Scientist: The target is a phosphopantetheine-containing protein from Actinomycetes; proteins of this family carry a phosphopantetheine arm on a conserved serine. The binder is a 93-residue helical minibinder. Here are both sequences.

Target: MAVYEGAVAQVWADVIGVDVSEVDTVTSFFDVGGNSFLLIKLVDELNSVLGIETDIVALLEYSTIEEFVAHCNSRLDRAESEPA

Starting binder: SIIRQIMIAAAIIVVKAYIKHLKSKLGKKVSDDYIKRVHPILKFLFKDTLNLMESEEHKAEIEKEYKEVTKSDKLEDMIKYLELLLNIKQANN

Co-folded model of the target and the binder:
Amino acid sequence: MAVYEGAVAQVWADVIGVDVSEVDTVTSFFDVGGNSFLLIKLVDELNSVLGIETDIVALLEYSTIEEFVAHCNSRLDRAESEPA
Amino acid sequence: SIIRQIMIAAAIIVVKAYIKHLKSKLGKKVSDDYIKRVHPILKFLFKDTLNLMESEEHKAEIEKEYKEVTKSDKLEDMIKYLELLLNIKQANN
Repeated sequence: MAVYEGAVAQVWADVIGVDVSEVDTVTSFFDVGGNSFLLIKLVDELNSVLGIETDIVALLEYSTIEEFVAHCNSRLDRAESEPA
Repeated sequence: SIIRQIMIAAAIIVVKAYIKHLKSKLGKKVSDDYIKRVHPILKFLFKDTLNLMESEEHKAEIEKEYKEVTKSDKLEDMIKYLELLLNIKQANN
């Protein structure tokens, strides 16, 4: 199932404790007051709420919503898939 | 406090995960673009640890180590300095 920026933004907003309207998809987690605890919580919530298979390293390396969503969808494209 | 201890434990988990990841890249081709992306992550990890330290001696050590690691584009150095950072965190836990 494709990963959408809106769904990720909602989880992100819930973890940080802001309204989703305040979430900027091109601002890094590191620049919005993120810390290691919130990073771990974000990974856990993304996996449990959205059913994606992400981890700490993925969020570190793809630290904006835009980058993270693109990364998740590129992984799905590399999975064994017949359709284009 | 319990909150500080939880924050320290989280920081240790994140640093350990990233060290493991960087070690898996040793001996492989790694692009200059990848190396450039490691530096912002190092900045975050060192800042996160610095914010949790109470000792001025540990804070100064972290700042010194961060300055040294910013001068390098070698994964071996980045791993070395993350391992030093991990030792400081564990000494405080």

How does the starting design sit?

Colleague: Two binder helices do the work. On helix 1, I6, M7 and A10 lie against the target's F37, I13 meets its I40, and V14 sits among its S36, L39, I40, I56 and L60. Further along, A17 touches the target's I56, Y18 its L60, and H21 its V57 and E61. On helix 2, Y34 and R37 engage the target's acidic E61 and E67, I41 and F44 cover its F30 and L60, and D48 hydrogen-bonds to its S36. Bear in mind that the structures are computed models, and whether a substitution helps, hurts or leaves binding alone is also a computed judgment, not a measurement.

Scientist: The first round is I41V. The old isoleucine, on helix 2, touches the target's F30, L60 and E61. Should the variant be considered a downgrade from the starting design?

Colleague: No, an upgrade, by prediction, so V41 is carried forward. The valine gives up F30 but keeps the target's L60 and E61. Meanwhile the binder's Y18 gains contact with the target's V57 and E61, plus a hydrogen bond to E61. Perhaps the smaller side chain lets the helices settle more favorably.

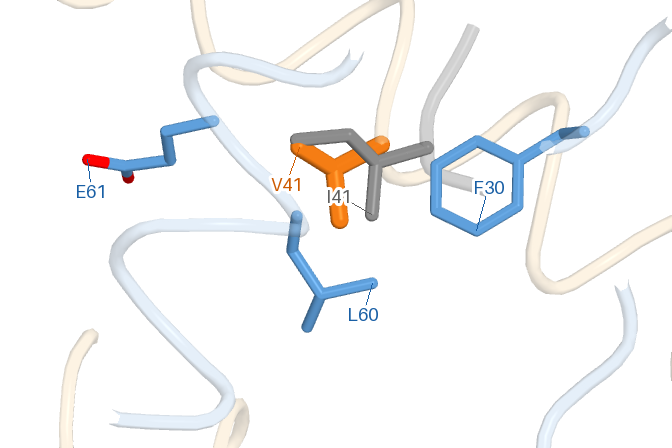
Close-up of I41V, with the old side chain gray, the new one orange and the target's F30, L60 and E61 blue. Throughout, dashed lines are the polar contacts of just the one model drawn; a bond that most other predictions lack is treated as absent in the text.

Scientist: Next, K47R on helix 2. The lysine has no steady contact with the target. Is the variant a weaker or stronger partner?

Colleague: Apparently neither, by prediction, and the incumbent stays. R47 finds no steady target contact either. Both side chains are positively charged, so a small difference is unsurprising.

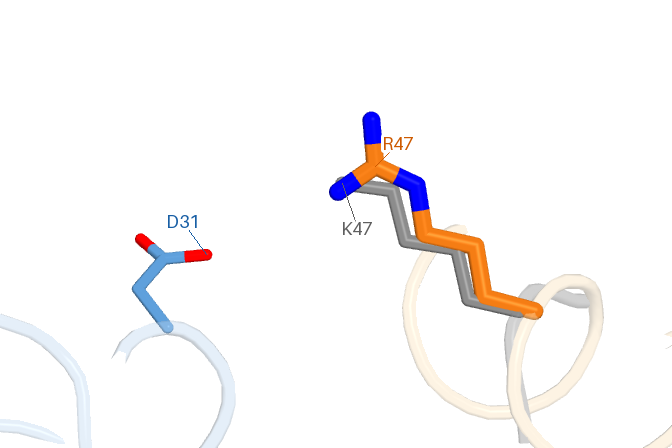
Close-up of K47R near the target's D31.

Scientist: This round joins three substitutions: A10G + A17L + D48Y. A10 rests on the target's S36 and F37, A17 on its I56, and D48 hydrogen-bonds to S36, including its backbone. Is this a worse binder than the incumbent?

Colleague: Yes, it is predicted to bind far worse, so none of the three is kept. G10 only grazes the target's S36 and I40, L17 still meets I56, and Y48 lies against N35 and S36 without the hydrogen bonds. The binder's M7 also loses F37. Losing the aspartate's polar link may matter, but the round can't separate the three.

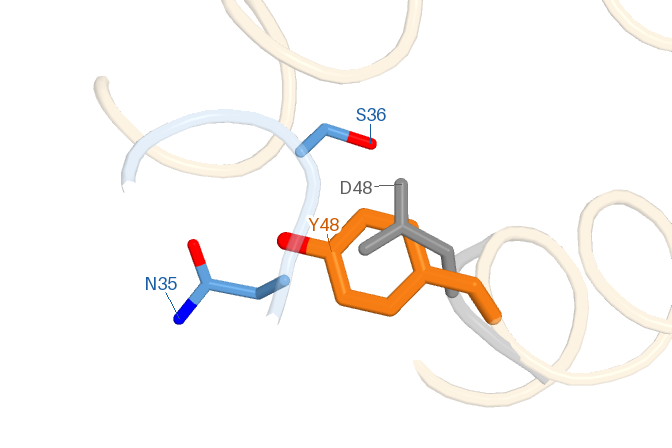
Close-up of D48Y beside the target's N35 and S36.

Scientist: A10G + A17L comes again, now with R37E and with D48 intact. In the incumbent, R37 touches the target's E61 and Y62, hydrogen-bonds to E61's backbone and forms a salt bridge with E67. Is this a downgrade?

Colleague: Yes, a downgrade, in the predictions, though not as severe as the previous one. The incumbent holds. E37 has no steady contact, and a negative charge near the target's E61 and E67 would be expected to repel. G10 and L17 behave as before. M7 loses F37, and Y18 loses V57 and its hydrogen bond to E61, while H21 picks up contact with E61. The blame remains shared.

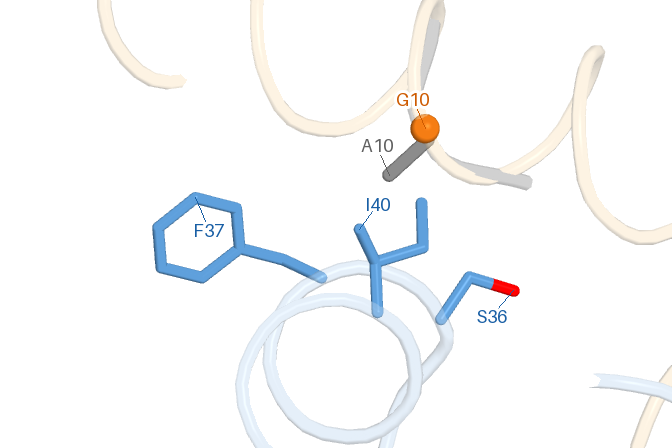
Close-up of A10G near the target's S36, F37 and I40.

Scientist: Now F44Y alone. The phenylalanine, on helix 2, covers the target's F30, N35 and L60. Is the variant a weaker or stronger partner?

Colleague: Neither, as far as the predictions show, and F44 stays. Y44 keeps the target's F30 and L60 and adds hydrogen bonds to S36 and its backbone. Against that, N35 is released and the binder's D48 loses its own bond to S36's backbone. The gains and losses plausibly cancel.

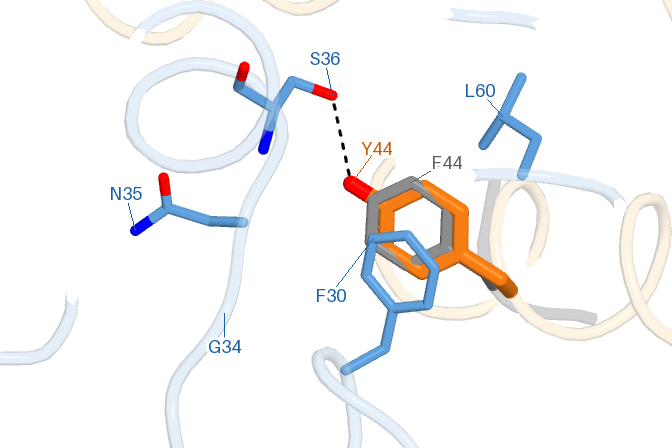
Close-up of F44Y with the target's F30, G34, N35, S36 and L60.

Scientist: H21L, on helix 1. The histidine touches the target's V57 and hydrogen-bonds to E61. Is this a worse binder after the substitution?

Colleague: Yes, it is predicted to bind worse, and H21 is retained. L21 touches the target's V57, L60 and E61, but leucine cannot hydrogen-bond to an acid, which is a likely part of the cost. Nearby, V14 loses I56 and L60, and A17 loses I56. A new salt bridge from the binder's K25 to the target's E61 evidently does not make up for it.

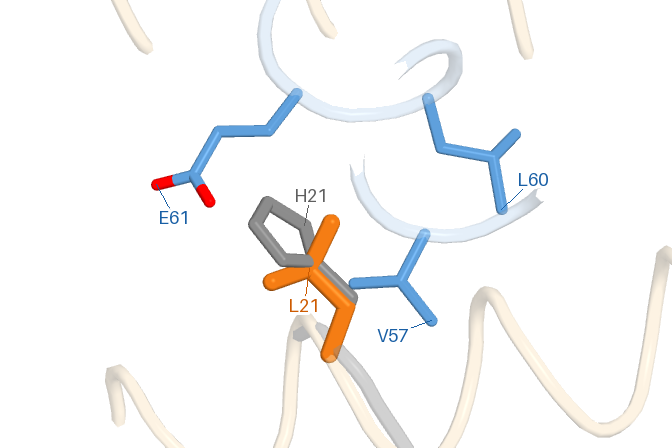
Close-up of H21L, the old binder laid onto the new pose, with the target's V57, L60 and E61.

Scientist: The next round is F44Y + K47R + H58D. F44 covers the target's F30, N35 and L60; K47 and H58, the latter on helix 3, have no steady contact. Is the combination a downgrade?

Colleague: No, an upgrade, according to the predictions, and all three are carried forward. Y44 now hydrogen-bonds to the target's S28 and rests on S28 and F30, while R47 forms a salt bridge with D31. Those opposite charges are a reasonable source of gain. Still, F44Y and K47R each made little difference alone, and D58 touches nothing, so the credit belongs to the set.

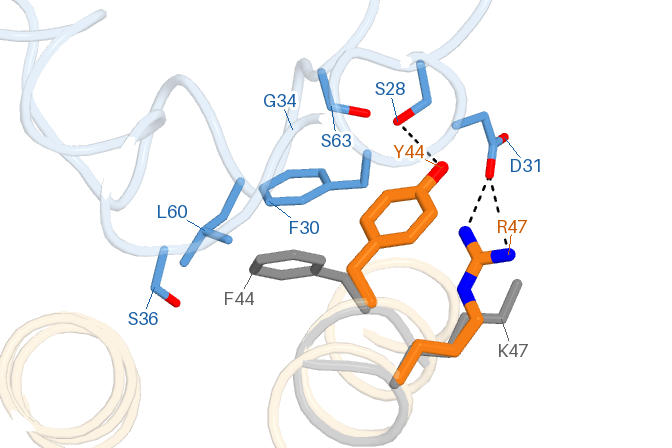
Close-up of F44Y and K47R with the target's S28, F30, D31, G34, S36, L60 and S63.

Scientist: Against that new incumbent comes A10F + V14Q + D48H. A10 touches the target's S36 and F37, V14 sits among S36, L39, I40, I56 and L60, and D48 hydrogen-bonds to S36 and its backbone. Is the variant a weaker or stronger partner?

Colleague: Much weaker, by prediction, so the incumbent is unchanged. The model no longer places the binder reliably, which leaves no new contacts to interpret. One suspicion is that polar glutamine suits the target's greasy patch poorly, but nothing here isolates it.

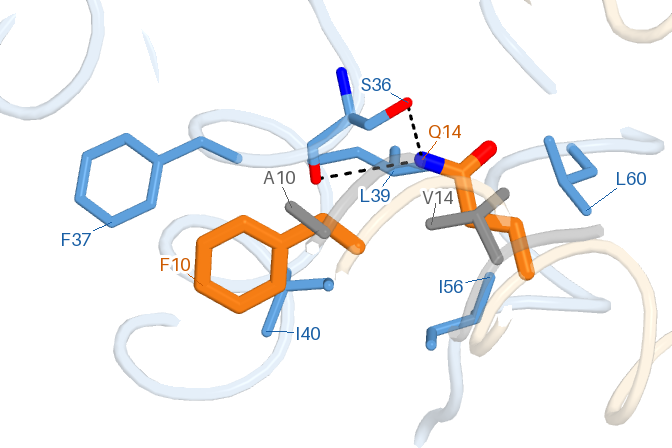
Close-up of V14Q and A10F with the target's S36, F37, L39, I40, I56 and L60.

Scientist: Consider Y18F + R37K + Y44F. Y18 touches the target's V57, L60 and E61 and hydrogen-bonds to E61. R37 bonds to E61's backbone and touches E61 and Y62, and Y44 bonds to S28 while resting on S28 and F30. Does this bind worse than the incumbent?

Colleague: Yes, the prediction is worse binding, and the three tyrosine and arginine positions stay as they were. F18 keeps only the target's L60; without a hydroxyl it cannot hydrogen-bond to E61. K37 still touches E61 and bonds to Y62, and F44 returns to F30, N35 and L60. Elsewhere, V41 loses E61 and R47 loses its salt bridge with D31. Which substitution costs most is unresolved.

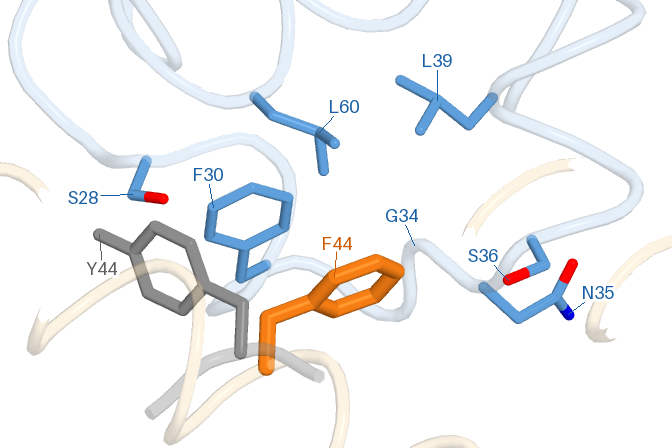
Close-up of Y44F with the target's S28, F30, G34, N35, S36, L39 and L60.

Scientist: I6V + Y18H + Y44R. I6 lies against the target's F37; Y18 holds V57, L60 and E61 with its hydrogen bond to E61; Y44 holds S28 and F30. Is this a downgrade from the incumbent?

Colleague: Yes, a downgrade, as predicted, and nothing is carried over. V6 keeps F37. H18 keeps L60 and the bond to E61 but drops V57. R44 rests on F30 and bonds to S63 instead of S28. The binder's H21 loses its bond to E61, and D48 its bond to S36's backbone. The smaller ring at 18 may cover less of the greasy surface, though the three changes remain entangled.

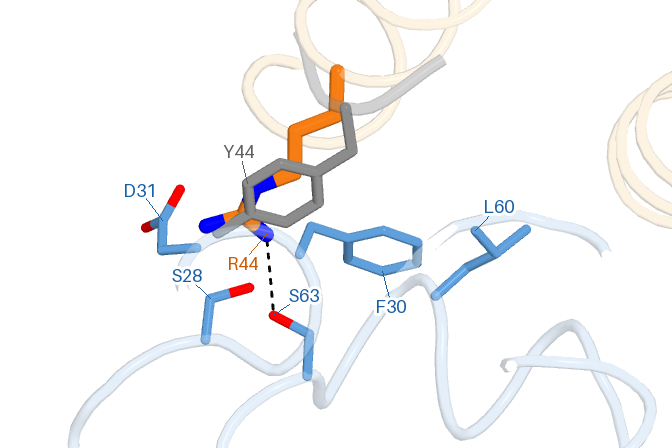
Close-up of Y44R with the target's S28, F30, D31, L60 and S63.

Scientist: A10I by itself. The alanine, on helix 1, touches the target's S36 and F37. Is the variant a weaker or stronger partner?

Colleague: Weaker, it is predicted, so A10 remains. I10 meets the same two target residues, yet its neighbors suffer: I6 loses F37 and I13 loses I40. Y44 trades its bond to S28 for bonds to S36 and its backbone, and adds contact with L60. The likely problem is bulk, with the larger side chain crowding a close contact.

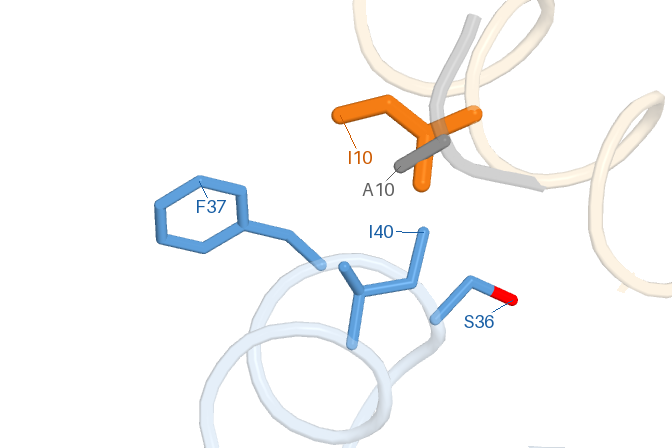
Close-up of A10I with the target's S36, F37 and I40.

Scientist: M7K, also on helix 1. The methionine touches the target's N35 and F37. Is this a worse binder after the substitution?

Colleague: No, it is predicted to bind about the same, and the incumbent keeps M7. K7 lets go of N35 and has only slight contact with F37. That suggests the methionine's contacts contribute little overall.

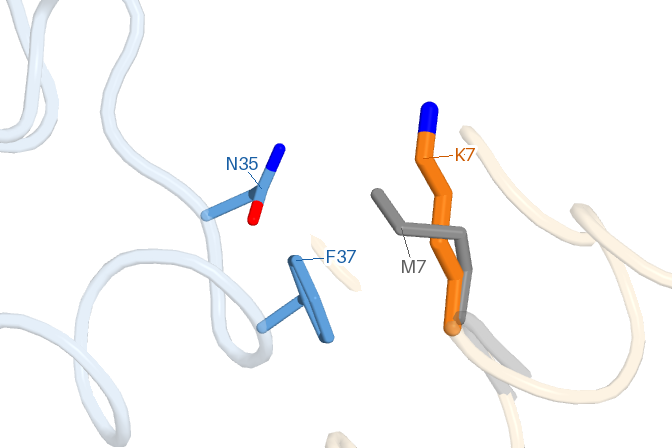
Close-up of M7K with the target's N35 and F37.

Scientist: R37L, on helix 2. The arginine hydrogen-bonds to the backbone of the target's E61 and touches E61 and Y62. Should this count as a downgrade?

Colleague: No, essentially a sideways step in the predictions, and R37 stays. L37 loses the hydrogen bond but still rests against the target's E61 and Y62. The retained contact may be enough to offset the missing polar link.

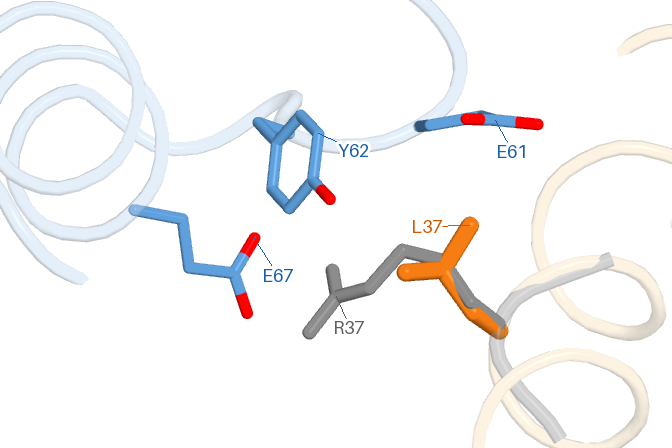
Close-up of R37L with the target's E61, Y62 and E67.

Scientist: A11L + I13A + R47K. A11 has slight contact with the target's S36, I13 rests on I40, and R47 forms the salt bridge with D31. Is this variant a weaker or stronger partner?

Colleague: Weaker, on the computed evidence, and the incumbent stands. L11 now lies firmly against the target's S36, but A13 and K47 have no steady contact. M7 loses N35 and A17 loses I56, while D48 gains N35. Alanine is probably too short to replace isoleucine against I40, though its share of the loss can't be separated from the others'.

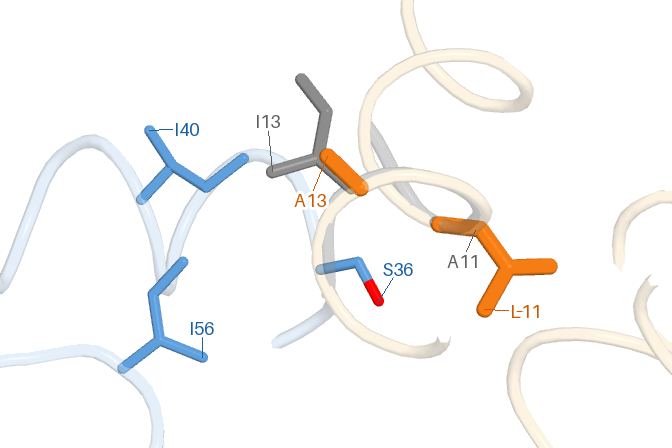
Close-up of I13A and A11L with the target's S36, I40 and I56.

Scientist: D48Q alone. The aspartate hydrogen-bonds to the target's S36 and to its backbone. Does the variant bind worse than the incumbent?

Colleague: Yes, worse binding is predicted, and D48 is kept. Q48 retains a hydrogen bond to S36 but loses the one to its backbone. Y44 shifts too, swapping its bond to S28 for one to S36 and touching L60. Glutamine is polar but uncharged, so it may be a weaker hydrogen-bonding partner here.

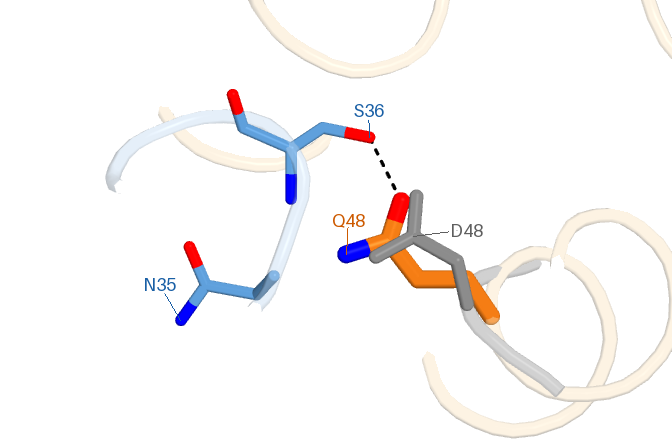
Close-up of D48Q with the target's N35 and S36.

Scientist: M7F + Y18F + Y34W. M7 touches the target's N35 and F37, Y18 touches V57, L60 and E61 and bonds to E61, and Y34 touches and bonds to E61. Is this a downgrade?

Colleague: Yes, a downgrade, if the predictions hold, and the incumbent carries on. F7 keeps F37, F18 keeps V57 and L60, and W34 keeps its hydrogen bond to E61. R37 loses its bond to E61's backbone, V41 loses E61, and Y44 moves from S28 to N35 and S36. The missing hydroxyl at 18 again removes a bond to E61, a plausible but unproven cause.

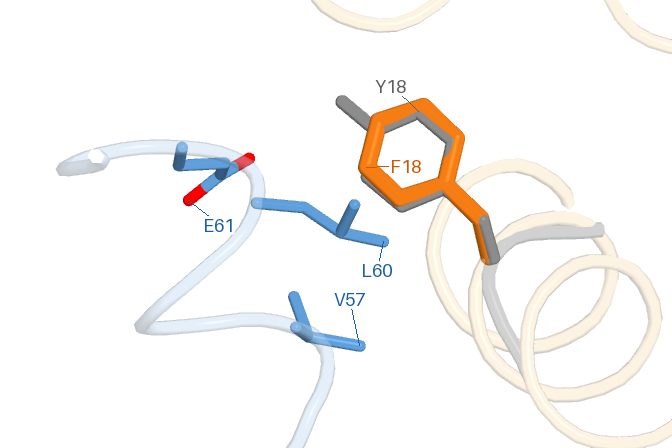
Close-up of Y18F with the target's V57, L60 and E61.

Scientist: A11S + Y34F + Y44M. A11 has slight contact with the target's S36, Y34 touches and bonds to E61, and Y44 bonds to S28 and rests on S28 and F30. Is the variant a weaker or stronger partner?

Colleague: Weaker, the predictions say, so all three originals remain. S11 still meets S36 only lightly. F34 has slight contact with E61, and M44 rests on F30, L60 and S63. Neither F34 nor M44 has a hydroxyl, so two hydrogen bonds to the target disappear, which probably contributes.

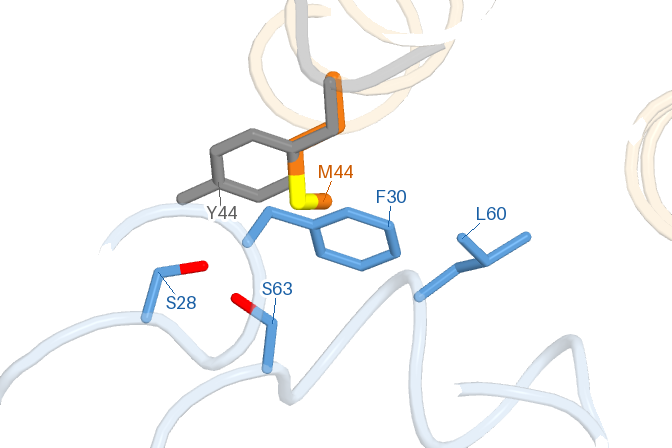
Close-up of Y44M with the target's S28, F30, L60 and S63.

Scientist: R37W + Y44S + D48Y. R37 bonds to E61's backbone and touches the target's E61 and Y62, Y44 holds S28 and F30, and D48 bonds to S36 and its backbone. Is this a worse binder than the incumbent?

Colleague: Yes, far worse by prediction, and the incumbent is untouched. The model cannot settle on a dependable placement, so there are no contacts to explain the drop. D48Y has now appeared in two heavy losses, but always in company.

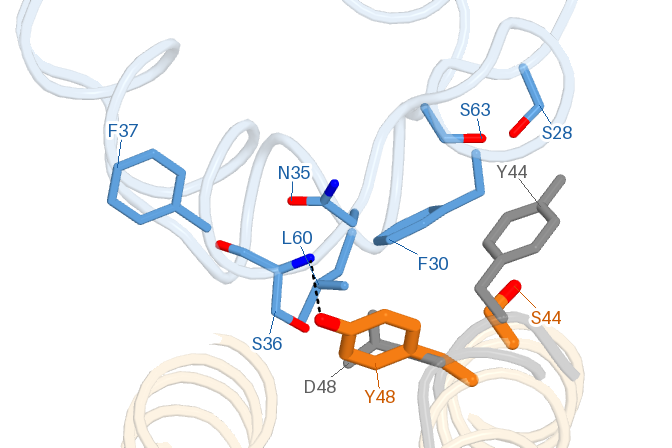
Close-up of D48Y and Y44S with the target's S28, F30, N35, S36, F37, L60 and S63.

Scientist: A11R + A17D + Y44H. A11 has slight contact with the target's S36, A17 rests on I56, and Y44 bonds to S28 and touches S28 and F30. Should this be considered a downgrade?

Colleague: Yes, a downgrade, in the predictions, and the incumbent is kept. R11 changes little at S36. H44 keeps the bond to S28 and the contact with F30. D17 only skims the target's I56 and V57, and D48 loses its bond to S36's backbone. A charged aspartate beside those greasy residues is a likely liability, though not an isolated one.

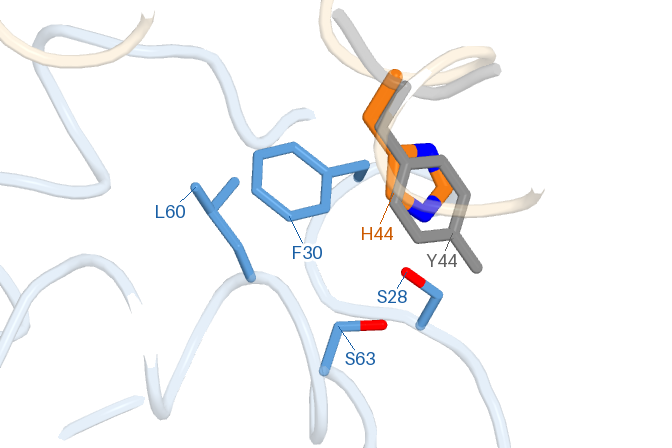
Close-up of Y44H with the target's S28, F30, L60 and S63.

Scientist: So which design comes out on top?

Colleague: The one carrying I41V + F44Y + K47R + H58D, predicted to be far better than the starting design.

Final binder: SIIRQIMIAAAIIVVKAYIKHLKSKLGKKVSDDYIKRVHPVLKYLFRDTLNLMESEEDKAEIEKEYKEVTKSDKLEDMIKYLELLLNIKQANN

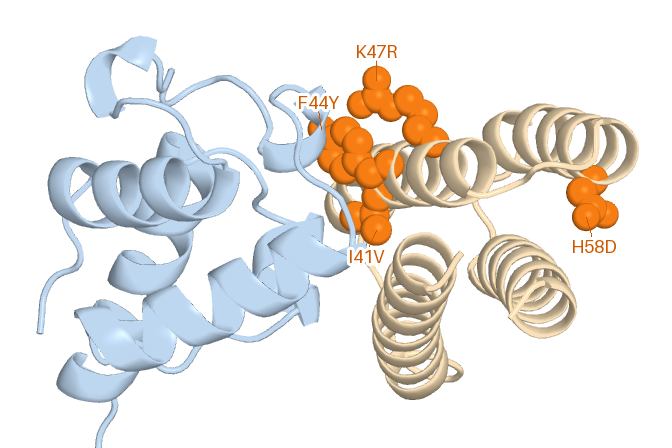
The whole final complex, target pale blue and binder pale orange, with the side chains that differ from the start as orange spheres.

Scientist: What does this target want from a binder?

Colleague: The predictions favor a greasy strip on helix 1 with polar groups around it. I6, I13 and V14 cover the target's F37, I40, I56 and L60, and medium-sized hydrophobic side chains appear to suit them, although they were only changed in groups. A10 should stay small but not vanish: isoleucine alone lost ground, and glycine and phenylalanine appeared only in losing sets. A17 is also best left as alanine, with the same doubt about grouped changes.

Around the target's E61, side chains that can hydrogen-bond are favored. H21 is the clearest case, since leucine alone was worse. Y18 and Y34 fit the pattern, but their replacements always came in company. Position 37 is more forgiving: leucine matched arginine, while glutamate, which adds negative charge near acids, appeared only in a losing set.

On the rest of helix 2, valine beats isoleucine at 41. Aspartate at 48 looks important for reaching S36, since even glutamine cost something. Tyrosine at 44 and arginine at 47 work well together in the best design, reaching S28 and D31, though neither helped alone and H58D came with them. Position 7 tolerates lysine.

Avoid, then, extra bulk at 10, loss of the aspartate at 48, and loss of the hydrogen-bonding group at 21. More tentatively, avoid charge at 17 and negative charge at 37. All of this is what the models favor; whether any of these designs truly binds is still unknown.